A nanobody against a DUF2958 domain-containing protein from Mucilaginibacter

The starting design is a nanobody that lies across a mixed surface of strands and loops on a DUF2958 domain-containing protein from Mucilaginibacter. Every structure and outcome described here comes from a computational prediction, and none from an experiment.

The target sequence is: MENKYPKLFTDEQFSKLIENGSDNSFEKDYPPVVKLFMTNTLCTWLISELDPGYPEIAFGLCDLGMGFPEMGSVSIQKLLDAEDFWRCIKRDNFFEGNYPLSVYAYAARRDEAITENETALKNAAKALKL

The starting nanobody sequence is: QVQLVESGGGLVQPGGRLRLSCAASGFDFLRYVMQWYRQSPGTERELVAAILSSQWSTDYGDSVKGRFTISRDNAKTTVYLEMNSLKPEDTATYYCSALYNGQQYWGRGTQVTVSS

Structure prediction before any mutation:
């Protein structure tokens, strides 16, 4: 499948996101593959899946900077459509998703924002018995 | 077992309002695009509205834009359709639908009739 969003995903990331989305397991819980953010805002997304039938649709952990980070689906195209001169969607090239998405979501709920703090993530994994 | 159960349909005068509900269970609600479709006899089903887990990601059919509002309560795994300024051409069976990765589920539908 051709990478529909090369601005936001490398070909390897896009392929992994589609592979994760192709899994129809009810209980799947993949690590996030890519971290996106919008410049000049507090908005951050940890993306773990793209829908193979409609790759505009992503699933991940969504933090809009309002203290209520939440897992959910989001349209990549609508994120790009929301860009303006000052607010652009960018990829964090230093991000590594080392825990299942649910661990990030648990830690983010306690911190009221997405966190990459290792102690917070280890504690979240322990609380979820992962 | 997947279930989508619509409610809130009925008979209403033109210009009236209705609120449809769809209670969902048996699948990972947050991954699925939740949708409302409608169908009149002798026509194809048409998409009325769609919503992702984020409120930024809503879409509407042209004939209902500005009059209908889709929303969802992820904690209750429930989807709503607020229908305002109803017209006779809105008369149809309304179906809740859930879609992810080529997997689409349908409810049994609820009838909306707009009659002068």
């Amino acid at each position: 499948m051709e990478n529909k969003y090369p601005k936001l995903f490398t070909d390897e990331q896009f392929s992994k996101l589609i592979e994760n989305g192709s899994d129809n397991s009810f209980e799947k819980d993949y690590p996030p593959v890519v971290k996106l953010f919008m410049t000049n805002t507090l908005c951050t997304w940890l993306i773990s899946e793209l829908d193979p039938g409609y790759p505009e649709i992503a699933f991940g952990l969504c933090d809009l900077g309002m203290g209520f980070p939440e897992m959910g689906s989001v349209s990549i195209q609508k994120l790009l459509d929301a860009e303006d001169f000052w607010r652009c969607i960018k990829r964090d090239n230093f991000f590594e998703g080392n825990y299942p998405l649910s661990v990030y979501a648990y830690a983010a709920r306690r911190d009221e924002a997405i966190t990459e703090n290792e102690t917070a993530l280890k504690n979240a994994a322990k609380a979820l018995k992962l | 077992q997947v279930q989508l159960v619509e409610s809130g349909g009925g008979l209403v005068q033109p210009g009236g309002r209705l609120r449809l509900s769809c209670a969902a269970s048996g699948f990972d609600f947050l991954r699925y695009v939740m949708q409302w479709y409608r169908q009149s006899p002798g026509t194809e089903r048409e998409l009325v509205a769609a919503i992702l887990s984020s409120q930024w990601s809503t879409d509407y059919g042209d004939s209902v834009k500005g009059r209908f509002t889709i929303s969802r309560d992820n904690a209750k795994t429930t989807v709503y359709l607020e229908m305002n300024s109803l017209k006779p051409e809105d008369t149809a069976t309304y179906y809740c639908s859930a879609l992810y990765n080529g997997q689409q589920y349908w409810g049994r539908g609820t009838q909306v009739t707009v009659s002068s």

Residues are numbered sequentially along each chain, without an antibody numbering scheme. In the binder's CDR1, Leu30 rests on target Met71, and Arg31 forms a salt bridge with target Glu49. In CDR2, Leu52 covers target Ile57 and the strand from Ser73 to Ser75, while binder Ser53 and Ser54 hydrogen-bond to that strand's backbone. In CDR3, Tyr100 and Asn101 reach the target loops around Asn24, Lys28 and Asp51. Each variant is built on the best design so far, the incumbent, and compared with it.

The first variant, L52W, enlarges the binder leucine that packs against target Ile57, Ser73, Val74 and Ser75. The mutation is predicted to be neutral, and the starting design remains the incumbent. Tryptophan keeps the strand contacts and reaches target Lys78, but leaves Ile57, which binder Val33 now touches. Other contacts are gained and lost nearby, so the broad, mostly nonpolar ring seems to be accommodated without net profit.

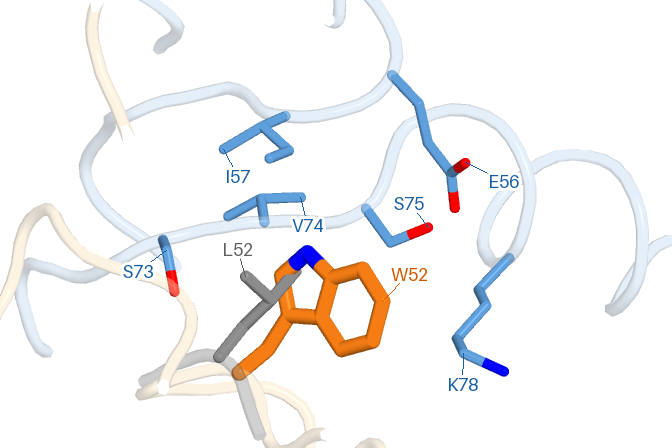
L52W beside target Ile57, Ser73, Val74, Ser75 and Lys78, with the old side chain in gray, the new one in orange and target residues in blue. These views use one predicted model apiece and draw its polar contacts as dashes; the description keeps to bonds found in a majority of the models.

L52N puts an amide of about leucine's size against the same patch of Ile57 and strand. It is expected to reduce affinity sharply and is discarded. The complex can no longer be modelled with confidence. Since the shape changes little, the likely cause is polarity: an amide gives up water on burial and gets little back from isoleucine and valine.

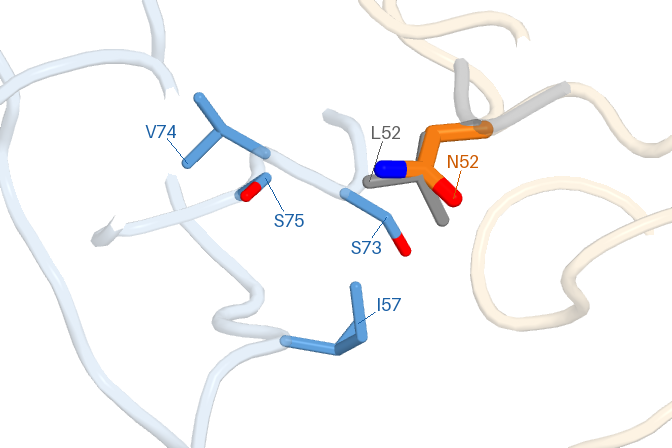
L52N with target Ile57, Ser73, Val74 and Ser75.

Y32N changes a CDR1 tyrosine that makes no steady contact with the target. The variant is a poorer predicted binder and is not kept. It has no reliable pose, and no direct contact accounts for the loss. The ring may support the binder's own loop structure.

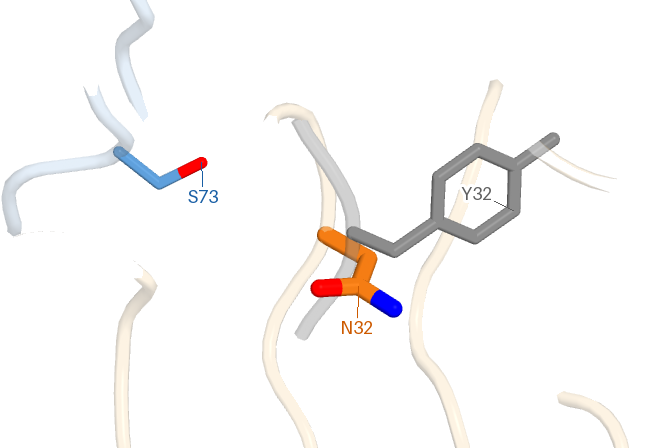
Y32N with target Ser73.

L30N replaces the binder leucine that packs on target Met71 and whose backbone hydrogen-bonds to Ser73. The mutation is predicted to be highly damaging, so leucine stays. No dependable binding mode emerges. Asparagine could offer the same backbone bond, which suggests that the nonpolar side chain is what is missed.

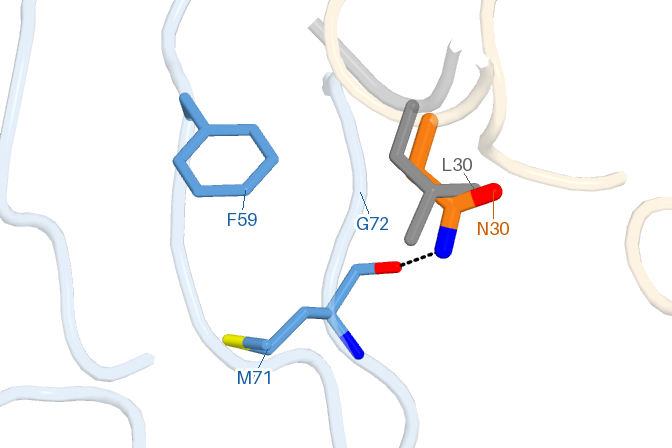
L30N with target Phe59, Met71 and Gly72.

In CDR3, N101L replaces an asparagine that hydrogen-bonds to target Asn24 and the backbone of Gly21 and Ser22. That residue also packs on Pro52 and bonds to Asp51 through its own backbone. The variant badly underperforms in silico and is dropped. Its placement on the target is uncertain. Leucine has similar bulk, but its side chain cannot hydrogen-bond, and it probably leaves polar groups on these loops without a partner.

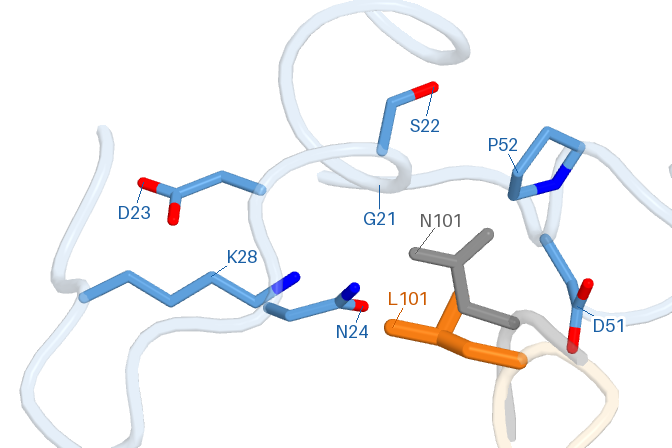
N101L with target Gly21, Ser22, Asn24, Asp51 and Pro52.

Y32Q returns to the binder tyrosine that lacks a steady target contact, this time with a longer amide. It is predicted to be strongly deleterious and is set aside. Again no pose is trustworthy. Neither amide stands in for the ring, which fits a structural role within the nanobody, although the interface contacts cannot confirm one.

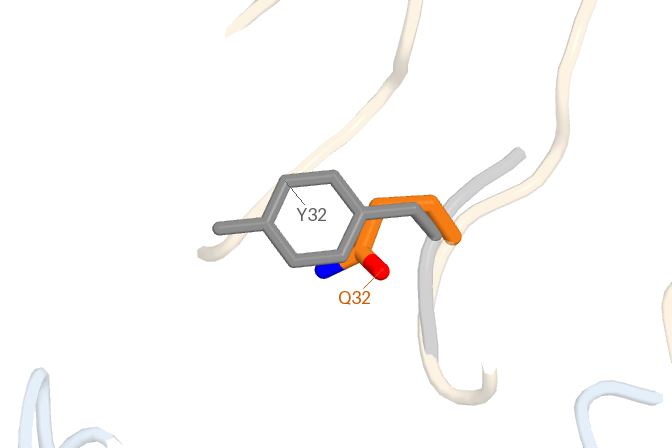
Y32Q, with no target residue close enough to be drawn.

L30K places a long, charged side chain where the binder's leucine meets target Met71. The result is a much poorer predicted binder, and the incumbent stands. The model finds no convincing arrangement of the complex. Lysine's hydrocarbon stem evidently does not substitute for leucine, perhaps because its charged tip suits the neighbourhood of target Met71 and Phe59 poorly.

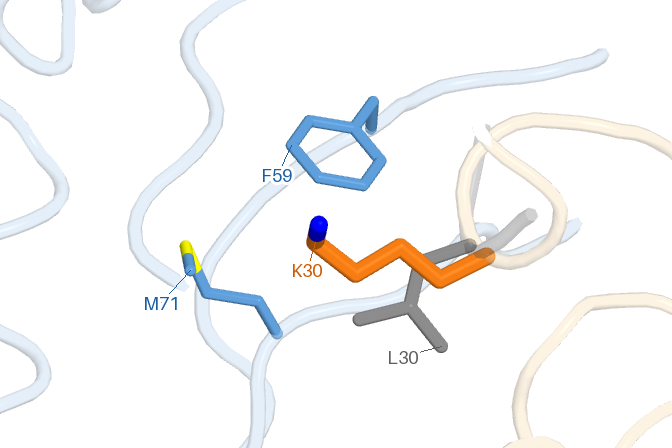
L30K with target Phe59 and Met71.

G102K adds a side chain to a CDR3 glycine that has no steady target contact. The mutation is predicted to be beneficial, and this variant becomes the incumbent. Lys102 packs on target Gly53, while the packing of binder Leu30 on Met71 and of binder Ser53 on Gly72 lapses. No salt bridge appears, so the gain may come from added contact at the loop or from reduced flexibility in CDR3.

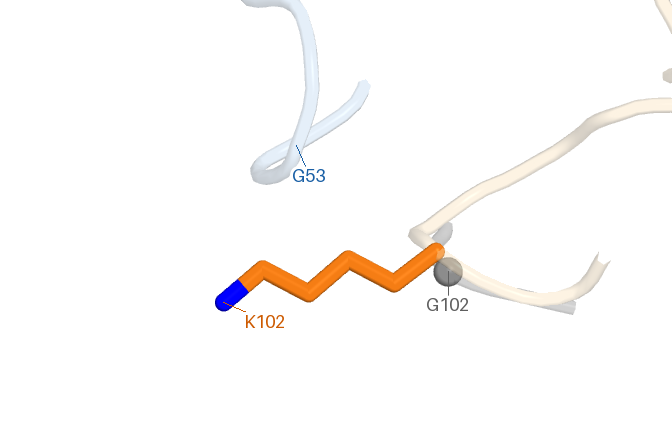
G102K with target Gly53.

On this background, R31Y replaces the binder arginine that pairs with target Glu49. The arginine also packs on Phe59 and Lys28 and hydrogen-bonds to the Lys28 backbone, despite their like charges. A large reduction in affinity is expected, and Arg31 is retained. The variant cannot be docked with confidence. Tyrosine could supply packing but has no charge to offer the glutamate, so the lost salt bridge is a plausible cause.

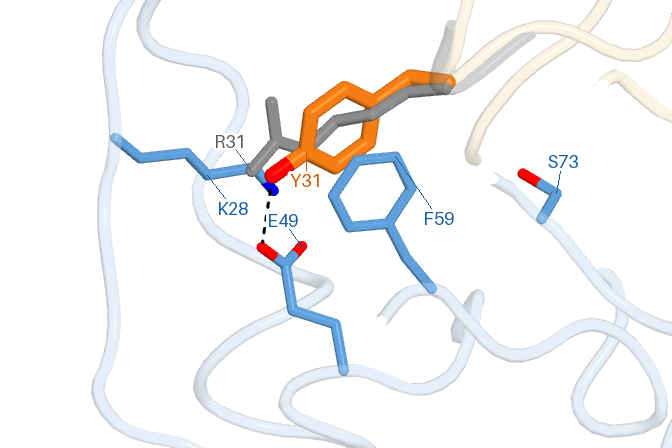
R31Y with target Lys28, Glu49, Phe59 and Ser73.

L52H sets a small polar ring in place of the leucine covering target Ile57 and Ser73 to Ser75. It underperforms the incumbent in silico and is not adopted. Histidine still touches Ile57 and Ser73 but loses Val74 and Ser75. Less coverage and greater polarity probably both count against it.

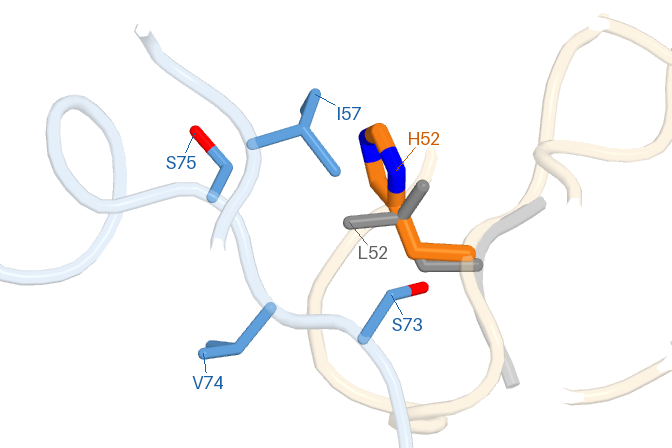
L52H with target Ile57, Ser73, Val74 and Ser75.

S53G removes the binder hydroxyl that hydrogen-bonds to the backbone of target Ser73. The mutation is predicted to be deleterious, and serine is kept. Glycine bonds to Ser73 through its own backbone instead, and binder Leu99 gains contact with target Tyr54. These apparently do not make up for the lost side-chain bond, or for a looser CDR2.

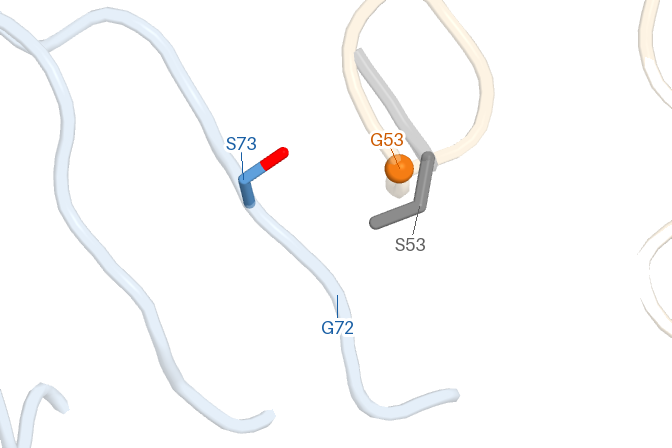
S53G with target Gly72 and Ser73.

T58G removes the side chain of a binder threonine whose backbone hydrogen-bonds to target Lys78. The variant is a better predicted binder and takes over as the incumbent, carrying G102K with it. Gly58 has no steady target contact, and nothing new forms elsewhere, so the contacts do not explain the gain. Glycine may let the end of CDR2 adopt a more comfortable conformation.

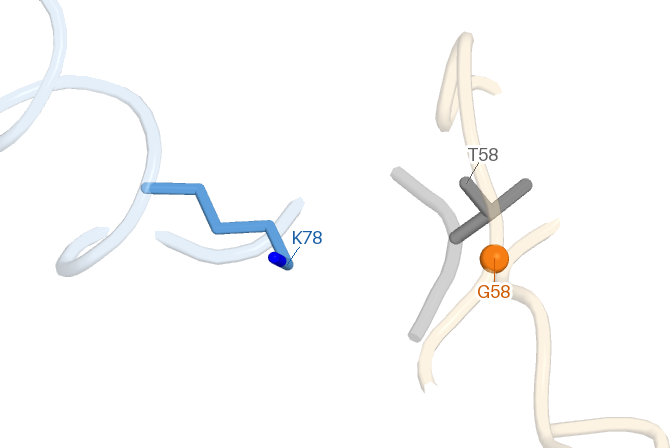
T58G with target Lys78.

L52Y tries a phenol ring in place of the leucine on target Ile57 and the adjoining strand. It is predicted to be severely damaging and is rejected. No credible pose is found. Bulk alone is an unlikely explanation, because the larger tryptophan was tolerated, albeit in the starting design. The ring's shape or the position of its hydroxyl may be the difficulty.

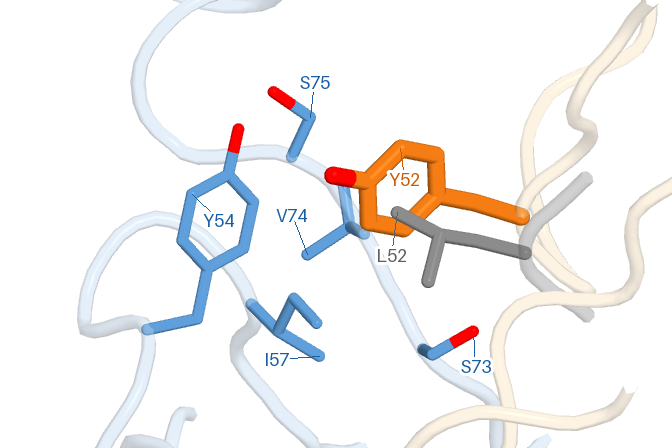
L52Y with target Tyr54, Ile57, Ser73, Val74 and Ser75.

L30S shortens binder Leu30, whose only steady contact in this incumbent is its backbone hydrogen bond to target Ser73. The variant is a far poorer predicted binder, and leucine again stays. As with asparagine and lysine, the pose is unresolved. Leucine thus matters even without steady packing on Met71, and its nonpolar bulk may also help to shape CDR1.

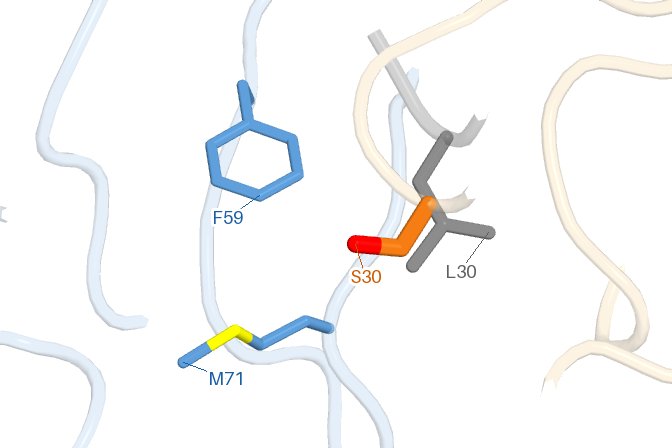
L30S with target Phe59 and Met71.

L52E introduces a negative charge where the binder's leucine packs on target Ile57 and Ser73 to Ser75. It is expected to reduce affinity greatly and is not carried forward. Glutamate forms a salt bridge with target Lys78 and keeps all the packing except that on Ser75. Binder Val33 gains contact with Ile57 and binder Ser53 bonds further to Ser73, while Leu30 loses its bond there. The cost of holding a carboxylate against Ile57 and Val74 probably outweighs the new ion pair.

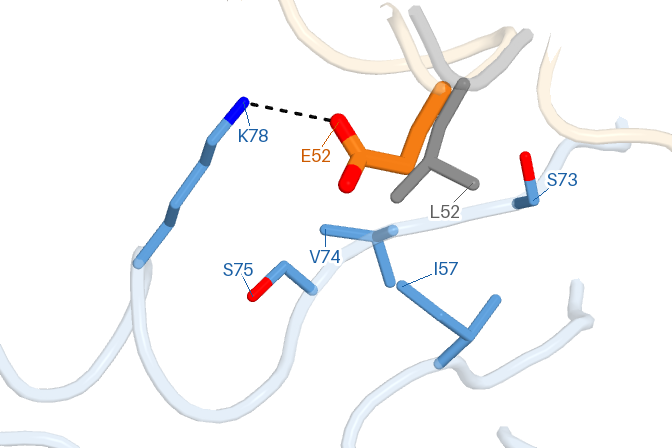
L52E with target Ile57, Ser73, Val74, Ser75 and Lys78.

Y100R replaces a CDR3 tyrosine that packs on target Lys28 and Asp51 and hydrogen-bonds to Lys28, Glu49 and the Gly21 backbone. The variant outperforms the incumbent in silico by a wide margin and succeeds it. Arginine keeps the Gly21 bond and adds one to target Asn24, although it lies near the like charge of Lys28. Binder Asp28 now packs on target Phe26, and binder Leu99 on target Tyr54. Binder Asn101 trades its bonds to Gly21 and Ser22 for one to the Gly53 backbone, and Arg31 loses its bond to the Lys28 backbone. The gain may reflect this resettling of the loops, together with a positive charge near target Asp23, Glu49 and Asp51, though Arg100 forms no salt bridge.

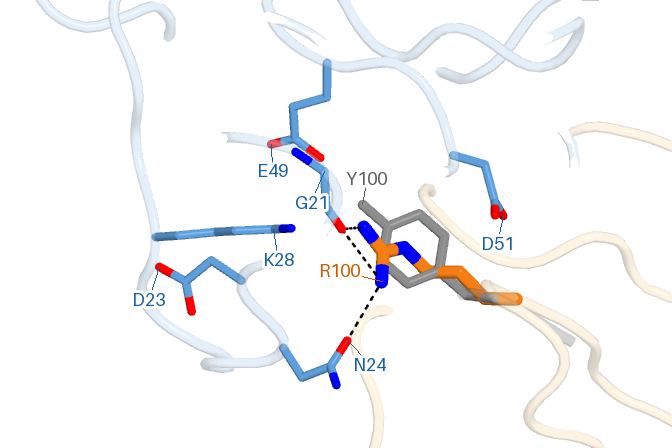
Y100R with target Gly21, Asp23, Asn24, Lys28, Glu49 and Asp51.

The best design overall is T58G+Y100R+G102K, a far better predicted binder than the starting design, with a confidently modelled interface. In it, binder Leu30 again touches target Met71, Trp56 packs on target Leu64 and Met66, Asp59 pairs with target Lys78, and Lys102 lies against target Gly53 and Tyr54.

Its sequence is: QVQLVESGGGLVQPGGRLRLSCAASGFDFLRYVMQWYRQSPGTERELVAAILSSQWSGDYGDSVKGRFTISRDNAKTTVYLEMNSLKPEDTATYYCSALRNKQQYWGRGTQVTVSS

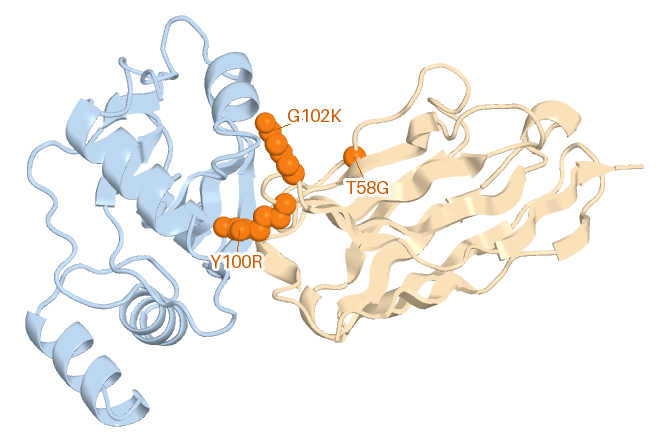
The whole final complex, with the target in pale blue, the binder in pale orange and the side chains that differ from the start as orange spheres.

On this target, the predictions favor a nonpolar side chain at binder position 52, over target Ile57 and Val74. Leucine serves and tryptophan is tolerated, whereas asparagine, histidine, tyrosine and glutamate are to be avoided, even when a salt bridge is on offer. They favor leucine over polar or charged residues at position 30, arginine at 31 to meet target Glu49, and serine at 53 to bond to the Ser73 backbone. Away from direct contact, they prefer tyrosine to an amide at 32 and glycine to threonine at 58, for reasons that remain uncertain. Against the target's polar, acid-bearing loops, they favor a CDR3 with arginine at 100, a hydrogen-bonding asparagine rather than leucine at 101, and lysine at 102.